# Side-chain requirements at the interface of a minibinder with an HPt domain

The surface that the binder covers on its target, an HPt domain-containing protein from Anaerovibrio, is built mainly from helices, with a smaller contribution from loops. It mixes aromatic and aliphatic side chains with polar and positively charged ones. The 90-residue minibinder meets it with three strands, a helix and adjoining loops.

Target sequence: MSTLTDSLKSMGCGIDEAMARFLNNEAFYEKCFKKFLDDTVFEGLGAALSTQSVEDGFSMAHNLKGVSANLGITPMYEIVAALTEELRAGSMPADAMDRYQEILKMRDDLKRLV

Starting binder sequence: NSLPTSVAVINVSDMTDDEIAEIIRSYFKPSPLLEKILKQIKKFREDVTPENFKELQKLILEFRKKTGESVVLNIDKDGDFDLAIEAYVN

Modelled complex:
Amino acid sequence: MSTLTDSLKSMGCGIDEAMARFLNNEAFYEKCFKKFLDDTVFEGLGAALSTQSVEDGFSMAHNLKGVSANLGITPMYEIVAALTEELRAGSMPADAMDRYQEILKMRDDLKRLV
Amino acid sequence: NSLPTSVAVINVSDMTDDEIAEIIRSYFKPSPLLEKILKQIKKFREDVTPENFKELQKLILEFRKKTGESVVLNIDKDGDFDLAIEAYVN
């Protein structure tokens, strides 16, 4: 869908590279994009951060990082990758919930594109 | 007249090749082409090169042309592996 990919490009997403990975199958890409935005991993991250669970938070953030990178969602990837590395190191950032709210805002903004 | 499909996107960075193969087999009917794809996924994960990726893309394109279904293994810039699947509903 050229409208979705154009919108993502304008947001700074690495769509050309992502589409090449998806064999230039735009319909397949869009289905995966929609599936991701409805994934319970977003709520799982929130729960882990709320309970101060570094191990569970790492698991959820690592999941979000991989999928957002796969789909080329660069702005989300950057926040989640930084959070993933801090959690990998055993640290719960003091602003973890602020970063989580930013991730959710991006998810909600992305949902409006489809 | 098209069959309904299911779609999955799965971070597989922490999984073994056998676990990845089991996931993929759970979505698709067994076939010699699917087994070639599983073998090439393992090879690409063991040796990340453009040549091994091109061979994988060739096989998954052939699979899509033959079945209408999709299975791709993707690697991000940090080396994390993700699986994307579109398969007919069982």
């Amino acid at each position: 869908m050229s409208t979705l990919t154009d919108s993502l490009k304008s947001m700074g997403c690495g769509i050309d590279e992502a589409m090449a990975r998806f064999l230039n199958n735009e319909a397949f890409y869009e289905k995966c994009f929609k599936k991701f935005l409805d994934d319970t991993v977003f709520e799982g991250l929130g729960a882990a951060l709320s309970t101060q669970s570094v191990e569970d938070g790492f698991s959820m953030a690592h999941n979000l990082k991989g999928v957002s990178a796969n789909l080329g969602i660069t702005p989300m990837y950057e926040i989640v990758a930084a959070l993933t590395e801090e959690l990998r190191a055993g640290s719960m950032p003091a602003d973890a919930m602020d970063r989580y709210q930013e991730i959710l805002k991006m998810r909600d903004d992305l949902k409006r594109l489809v | 007249n098209s069959l309904p499909t299911s779609v999955a996107v799965i971070n597989v960075s922490d999984m073994t090749d056998d676990e990845i193969a089991e996931i993929i087999r759970s979505y698709f009917k067994p076939s010699p082409l699917l087994e070639k794809i599983l073998k090439q996924i393992k090879k690409f994960r063991e040796d990340v090169t453009p040549e091994n990726f091109k061979e994988l893309q060739k096989l998954i394109l052939e699979f899509r042309k033959k079945t209408g279904e999709s299975v791709v293994l993707n690697i991000d810039k940090d080396g994390d592996f993700d699986l994307a699947i579109e398969a007919y509903v069982n």

All structures and binding effects described here, however plausible, are computed rather than measured. Each design is compared with the current lead, the highest-ranked sequence up to that point, which is initially the starting binder.

## The strands facing target N70 and H62

For the N74T design, predicted affinity for the target falls relative to the starting binder. Binder N74, on the second strand, rests against target R21 and N70 and hydrogen-bonds to the latter. Threonine also carries a polar group, but the variant has no reliably modelled pose, so its contacts cannot explain the decline.

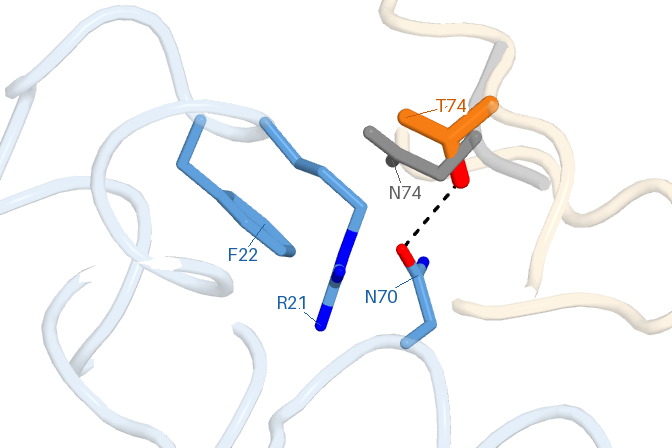
N74T beside target R21, F22 and N70, with the old side chain in gray, the new one in orange and target residues in blue. Each close-up shows one of several predicted models, with close polar atoms joined by dashes; only those that persist from model to model count as bonds in the text.

Grafting N74Y onto the current lead loosens its predicted grip on the target. A large aromatic ring may be hard to accommodate where the small amide meets target R21 and N70, although the placement of this variant is too uncertain to show it.

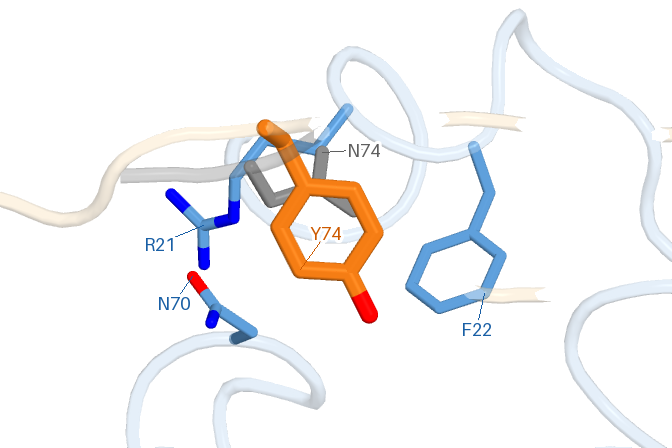
N74Y with target R21, F22 and N70.

With D82R, the binder is expected to hold the target far more loosely. Binder D82, on the third strand, lies against target G66 and N70, and no dependable complex emerges for the arginine variant. Glycine lets a partner approach a helix closely, so a long, positive side chain plausibly lacks room here.

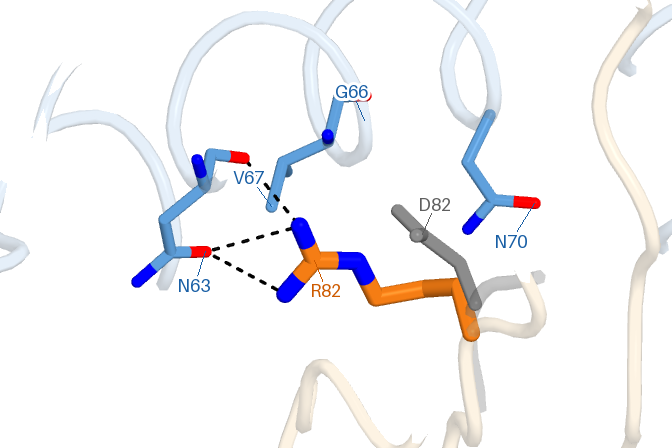
D82R with target N63, G66, V67 and N70.

For the N11D design, computed affinity stays about level, and the replacement is not kept. Binder N11, on the first strand, touches target N63 and hydrogen-bonds to the backbone of H62. Aspartate, similar in shape, still touches N63 and bonds to H62, which may explain the tolerance. Elsewhere, binder Q57 loses its hydrogen bond to the backbone of target A20.

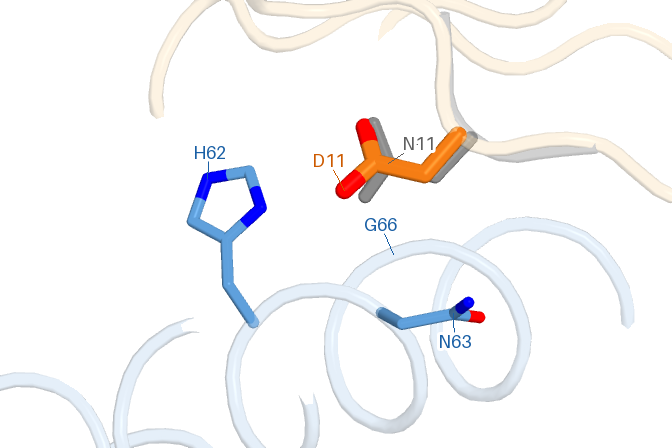
N11D with target H62, N63 and G66.

Introducing D82L/A84V/E86R greatly loosens the modelled grip. Along the lead's third strand, D82 meets target G66 and N70, A84 sits against target F22 and F28, and E86 contacts target F28 and forms a salt bridge with K31. The variant cannot be placed with confidence. Charge reversal opposite a lysine is a plausible liability, but its effect is inseparable from those of the other replacements.

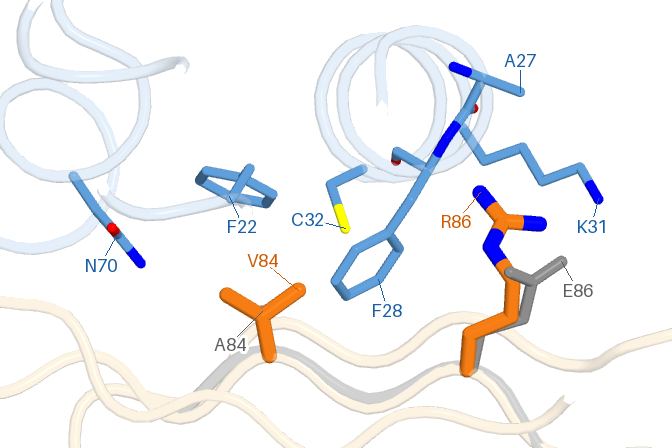
E86R and A84V, with the variant laid onto the earlier design's pose, near target F22, F28, K31 and C32.

## Around target F28 and R21

With S70N, the binder is predicted to bind more tightly, and this design becomes the current lead. Binder S70, on the second strand, leans on target F28. Asparagine preserves that contact and adds a hydrogen bond to target N25, probably because its amide reaches farther than the serine hydroxyl. Binder L61 also comes against target L23, while the bond from binder Q57 to target A20 is lost.

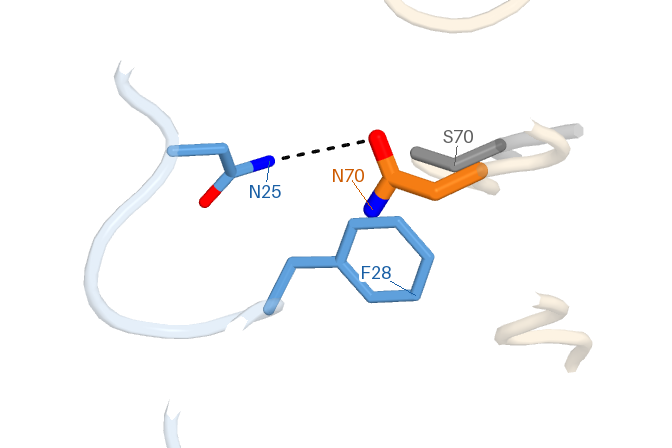
Binder S70N with target N25 and F28.

For the A8I/N11S/N74D design, predicted affinity falls sharply. In the lead, binder A8 on the first strand has no persistent target contact, N11 engages target H62 and N63, and N74 lies against target R21. No trustworthy pose is available for the variant, and the loss cannot be assigned to any one replacement.

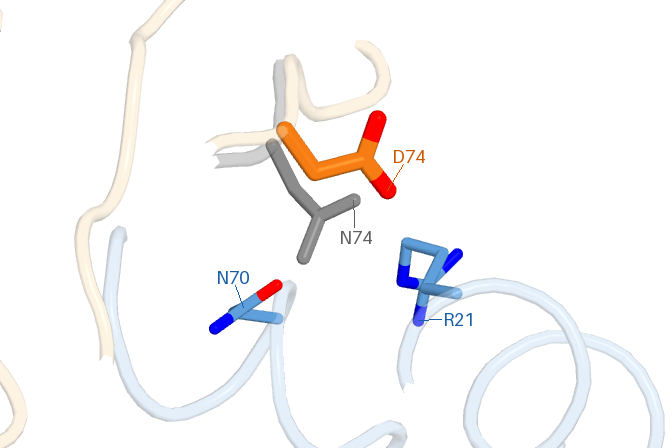
N74D with target R21 and N70.

Grafting E86A onto the current lead weakens its computed grip considerably. Alanine still touches target F28, but gives up both the packing and the salt bridge that glutamate makes with target K31. Since this is the only replacement, the result suggests that an acidic side chain long enough to reach the lysine matters greatly.

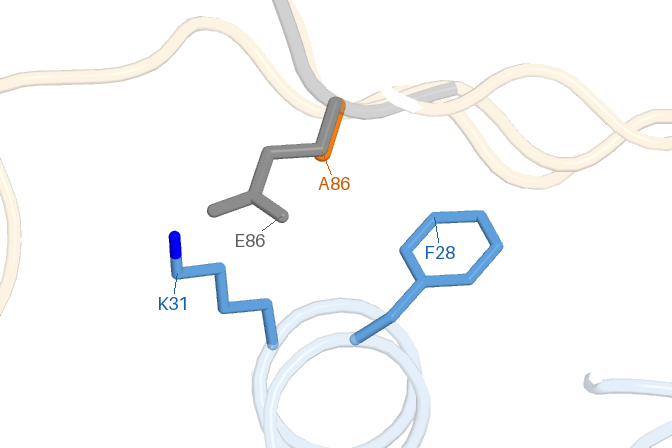
E86A with target F28 and K31.

With F53Y/N74T/D76S, the binder is predicted to bind far more tightly, and all three replacements pass into the lead. On the binder's third helix, Y53 grazes target R21, whereas F53 has no steady contact. T74 keeps the contact with R21 and adds packing and a hydrogen bond to target N70. Farther along the second strand, position 76 exchanges its contact with target A69 for a backbone hydrogen bond to target N70.

The backbone of binder I75 now also bonds to target R21 and N70. Binder D80 shifts its packing from target H62 to G66, and binder D78 loses its salt bridge with target K65. Closer seating of the second strand may account for the gain. N74T alone is unfavorable in the starting binder, so its effect may depend on context, and no single replacement can take the credit.

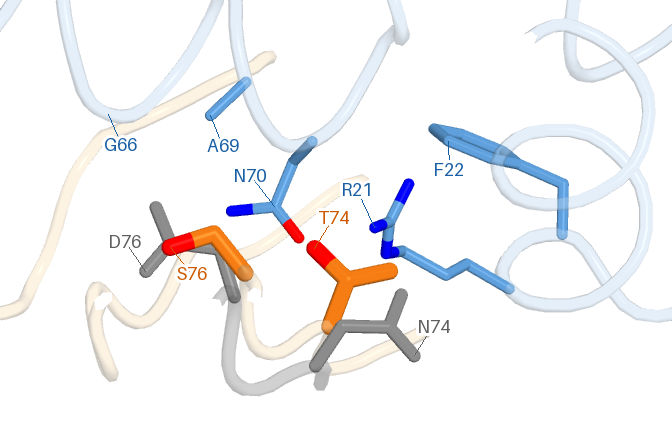
N74T and D76S with target R21, F22, G66, A69 and N70.

## The patch around target K31

For the E86G design, expected affinity drops steeply relative to the new lead. Glycine removes the side chain that lies against target F28 and pairs with K31, and the variant has no reliable pose. As with alanine, loss of the salt bridge is a likely cause, perhaps compounded by greater flexibility in the strand.

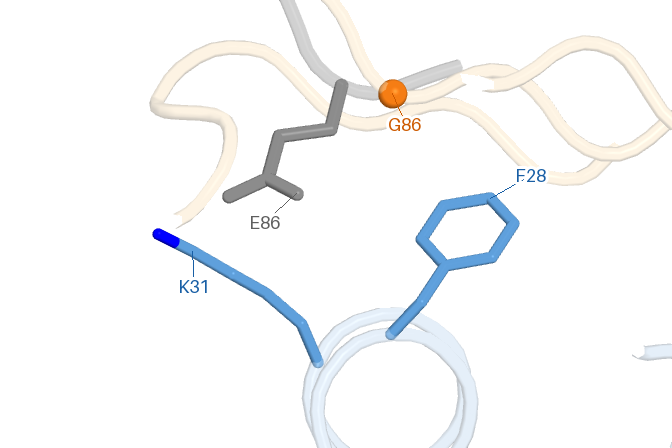
E86G with target F28 and K31.

Placing V7W in the current lead greatly loosens its predicted grip. Binder V7, on the first strand, nestles against target K31, C32 and K35. The tryptophan variant yields no convincing complex, possibly because the indole ring is too large for a space that suits valine.

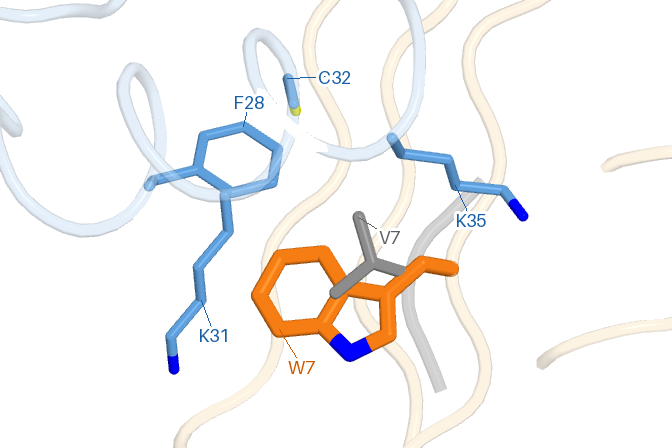
V7W with target F28, K31, C32 and K35.

## The binder's third helix, first strand and nearby loop

With I60Q, the binder is computed to bind more tightly, and the replacement is carried forward. Binder I60, on the third helix, presses against target L23, which glutamine only brushes. However, binder Q57 regains its hydrogen bond to the backbone of target A20. The benefit may therefore be indirect, with a more flexible side chain allowing the helix to settle differently.

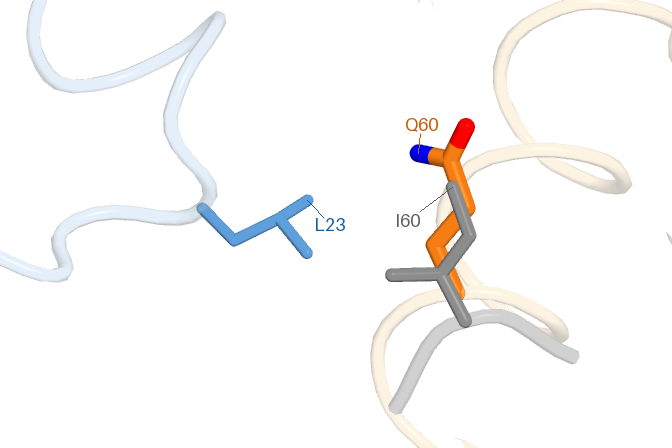
I60Q with target L23.

For the D14S design, predicted affinity is essentially level, so the lead stands. Binder D14 sits in a loop in marginal contact with target H62, and serine makes no lasting contact. So light an interaction appears to contribute little.

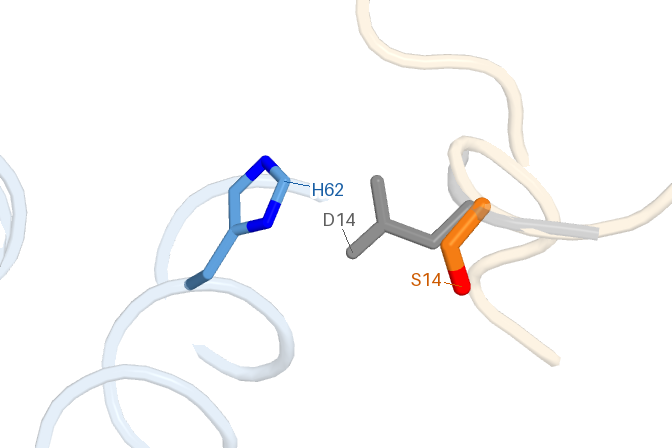
D14S with target H62.

Grafting V9T onto the current lead severely weakens its modelled grip. Threonine occupies the same first-strand position as valine, against target C32 and V67, but substitutes a hydroxyl for a methyl group. The likely cost is that of burying a polar group among nonpolar neighbors. Binder I75 also loses its backbone bond to target R21. A new bond from binder N11 to the backbone of target H62, and contact between binder V72 and target L23, evidently do not compensate.

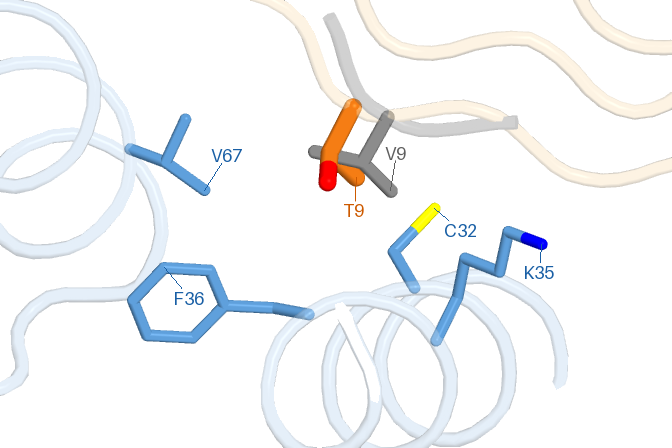
V9T with target C32, K35, F36 and V67.

With R64M, the binder is predicted to bind much like the current lead, which is retained. Binder R64, on the third helix, rests on target N25. Methionine scarcely reaches that residue, while binder V72 gains contact with target L23. The positive charge seems dispensable here.

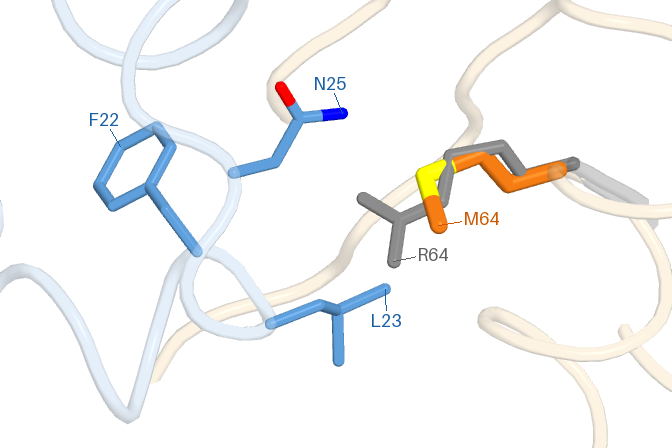
R64M with target F22, L23 and N25.

## The target helix around G66

For the D82T design, predicted affinity rises, making it the current lead. Binder D82 at this stage touches target V67 and N70 and hydrogen-bonds to the latter. Threonine retains the interactions with target N70 and adds a hydrogen bond to the backbone of G66. Binder N11 also gains bonds to the backbone of target H62 and N63, and binder V9 reaches target K35. A compact, neutral residue is probably easier to bury against this helix than a carboxylate.

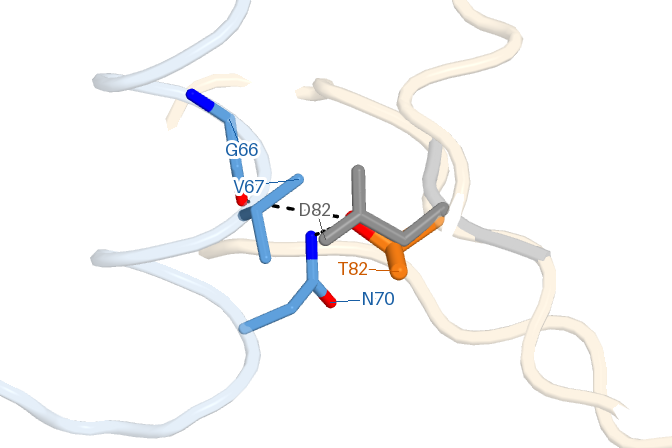
D82T with target G66, V67 and N70.

Adding V71L/K77P/T82L leaves the computed grip about unchanged, and the set is not adopted. Binder position 71 has no steady target contact with either side chain, and loop position 77 only skims target R21 in both designs. L82 lies against target V67 and N70 without the hydrogen bonds of threonine. Elsewhere, binder N70 bonds to target N25 and binder D78 pairs with target K65, while binder I75 loses its bond to target R21. Gains and losses may cancel, but leucine is tolerated at 82 in this combination.

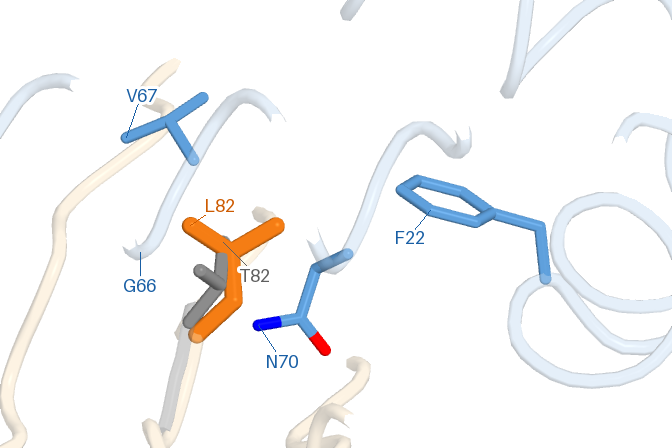
T82L with target F22, G66, V67 and N70.

With N11S, the binder is expected to bind about as well as the lead, which keeps its asparagine. Serine maintains contact with target N63 but lacks the hydrogen bonds to the backbone of H62 and N63. Together with N11D, this suggests that several small polar residues serve equally well.

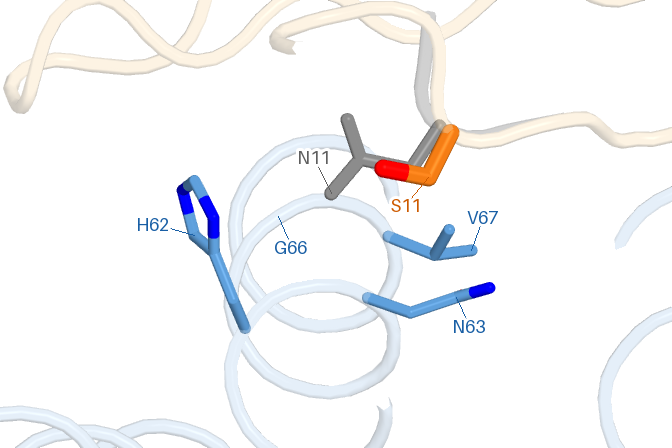
N11S with target H62, N63, G66 and V67.

For the binder's N70V/S76A/T82Y design, predicted affinity falls far below that of the lead. Binder V70 still meets target F28, and A76 still meets target A69, although its backbone bond to target N70 disappears. Y82 lies against target G66 and N70, keeping the hydrogen bond to the former but not the latter. Binder V9 loses contact with target K35, and N11 loses its bonds to the target backbone. The bulky tyrosine may displace the strands, though this design does not isolate its effect.

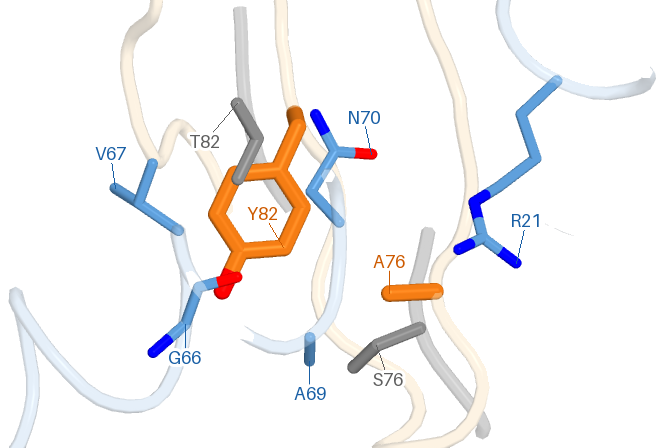
T82Y and S76A with target R21, G66, V67, A69 and N70.

## The interface as a whole

The highest-ranked design carries F53Y/I60Q/S70N/N74T/D76S/D82T. It is predicted to bind far better than the starting binder, and its interface is modelled with confidence.

Final binder sequence: NSLPTSVAVINVSDMTDDEIAEIIRSYFKPSPLLEKILKQIKKFREDVTPENYKELQKLQLEFRKKTGENVVLTISKDGDFTLAIEAYVN

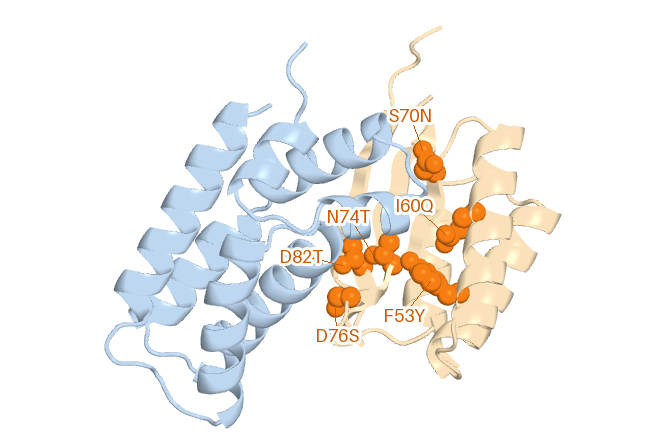
The whole final complex, with the target in pale blue, the binder in pale orange and side chains that differ from the start as orange spheres.

The predictions favor compact nonpolar residues at binder positions 7 and 9, against target C32 and its neighbors, together with glutamate at 86 to pair with target K31. Around target G66 and N70 they favor small, neutral side chains: threonine at 82, and T74 with S76, which are supported only as a set with Y53. In that arrangement the backbone of the second strand also hydrogen-bonds to the target. Asparagine at binder position 70 and glutamine at 60 each bring a further predicted gain, whereas positions 11, 14 and 64 tolerate the single replacements examined.

The changes to avoid, on the same computed evidence, are a bulky ring at position 7 or 74, a polar group at 9, removal of the acid at 86, and arginine or possibly tyrosine at 82.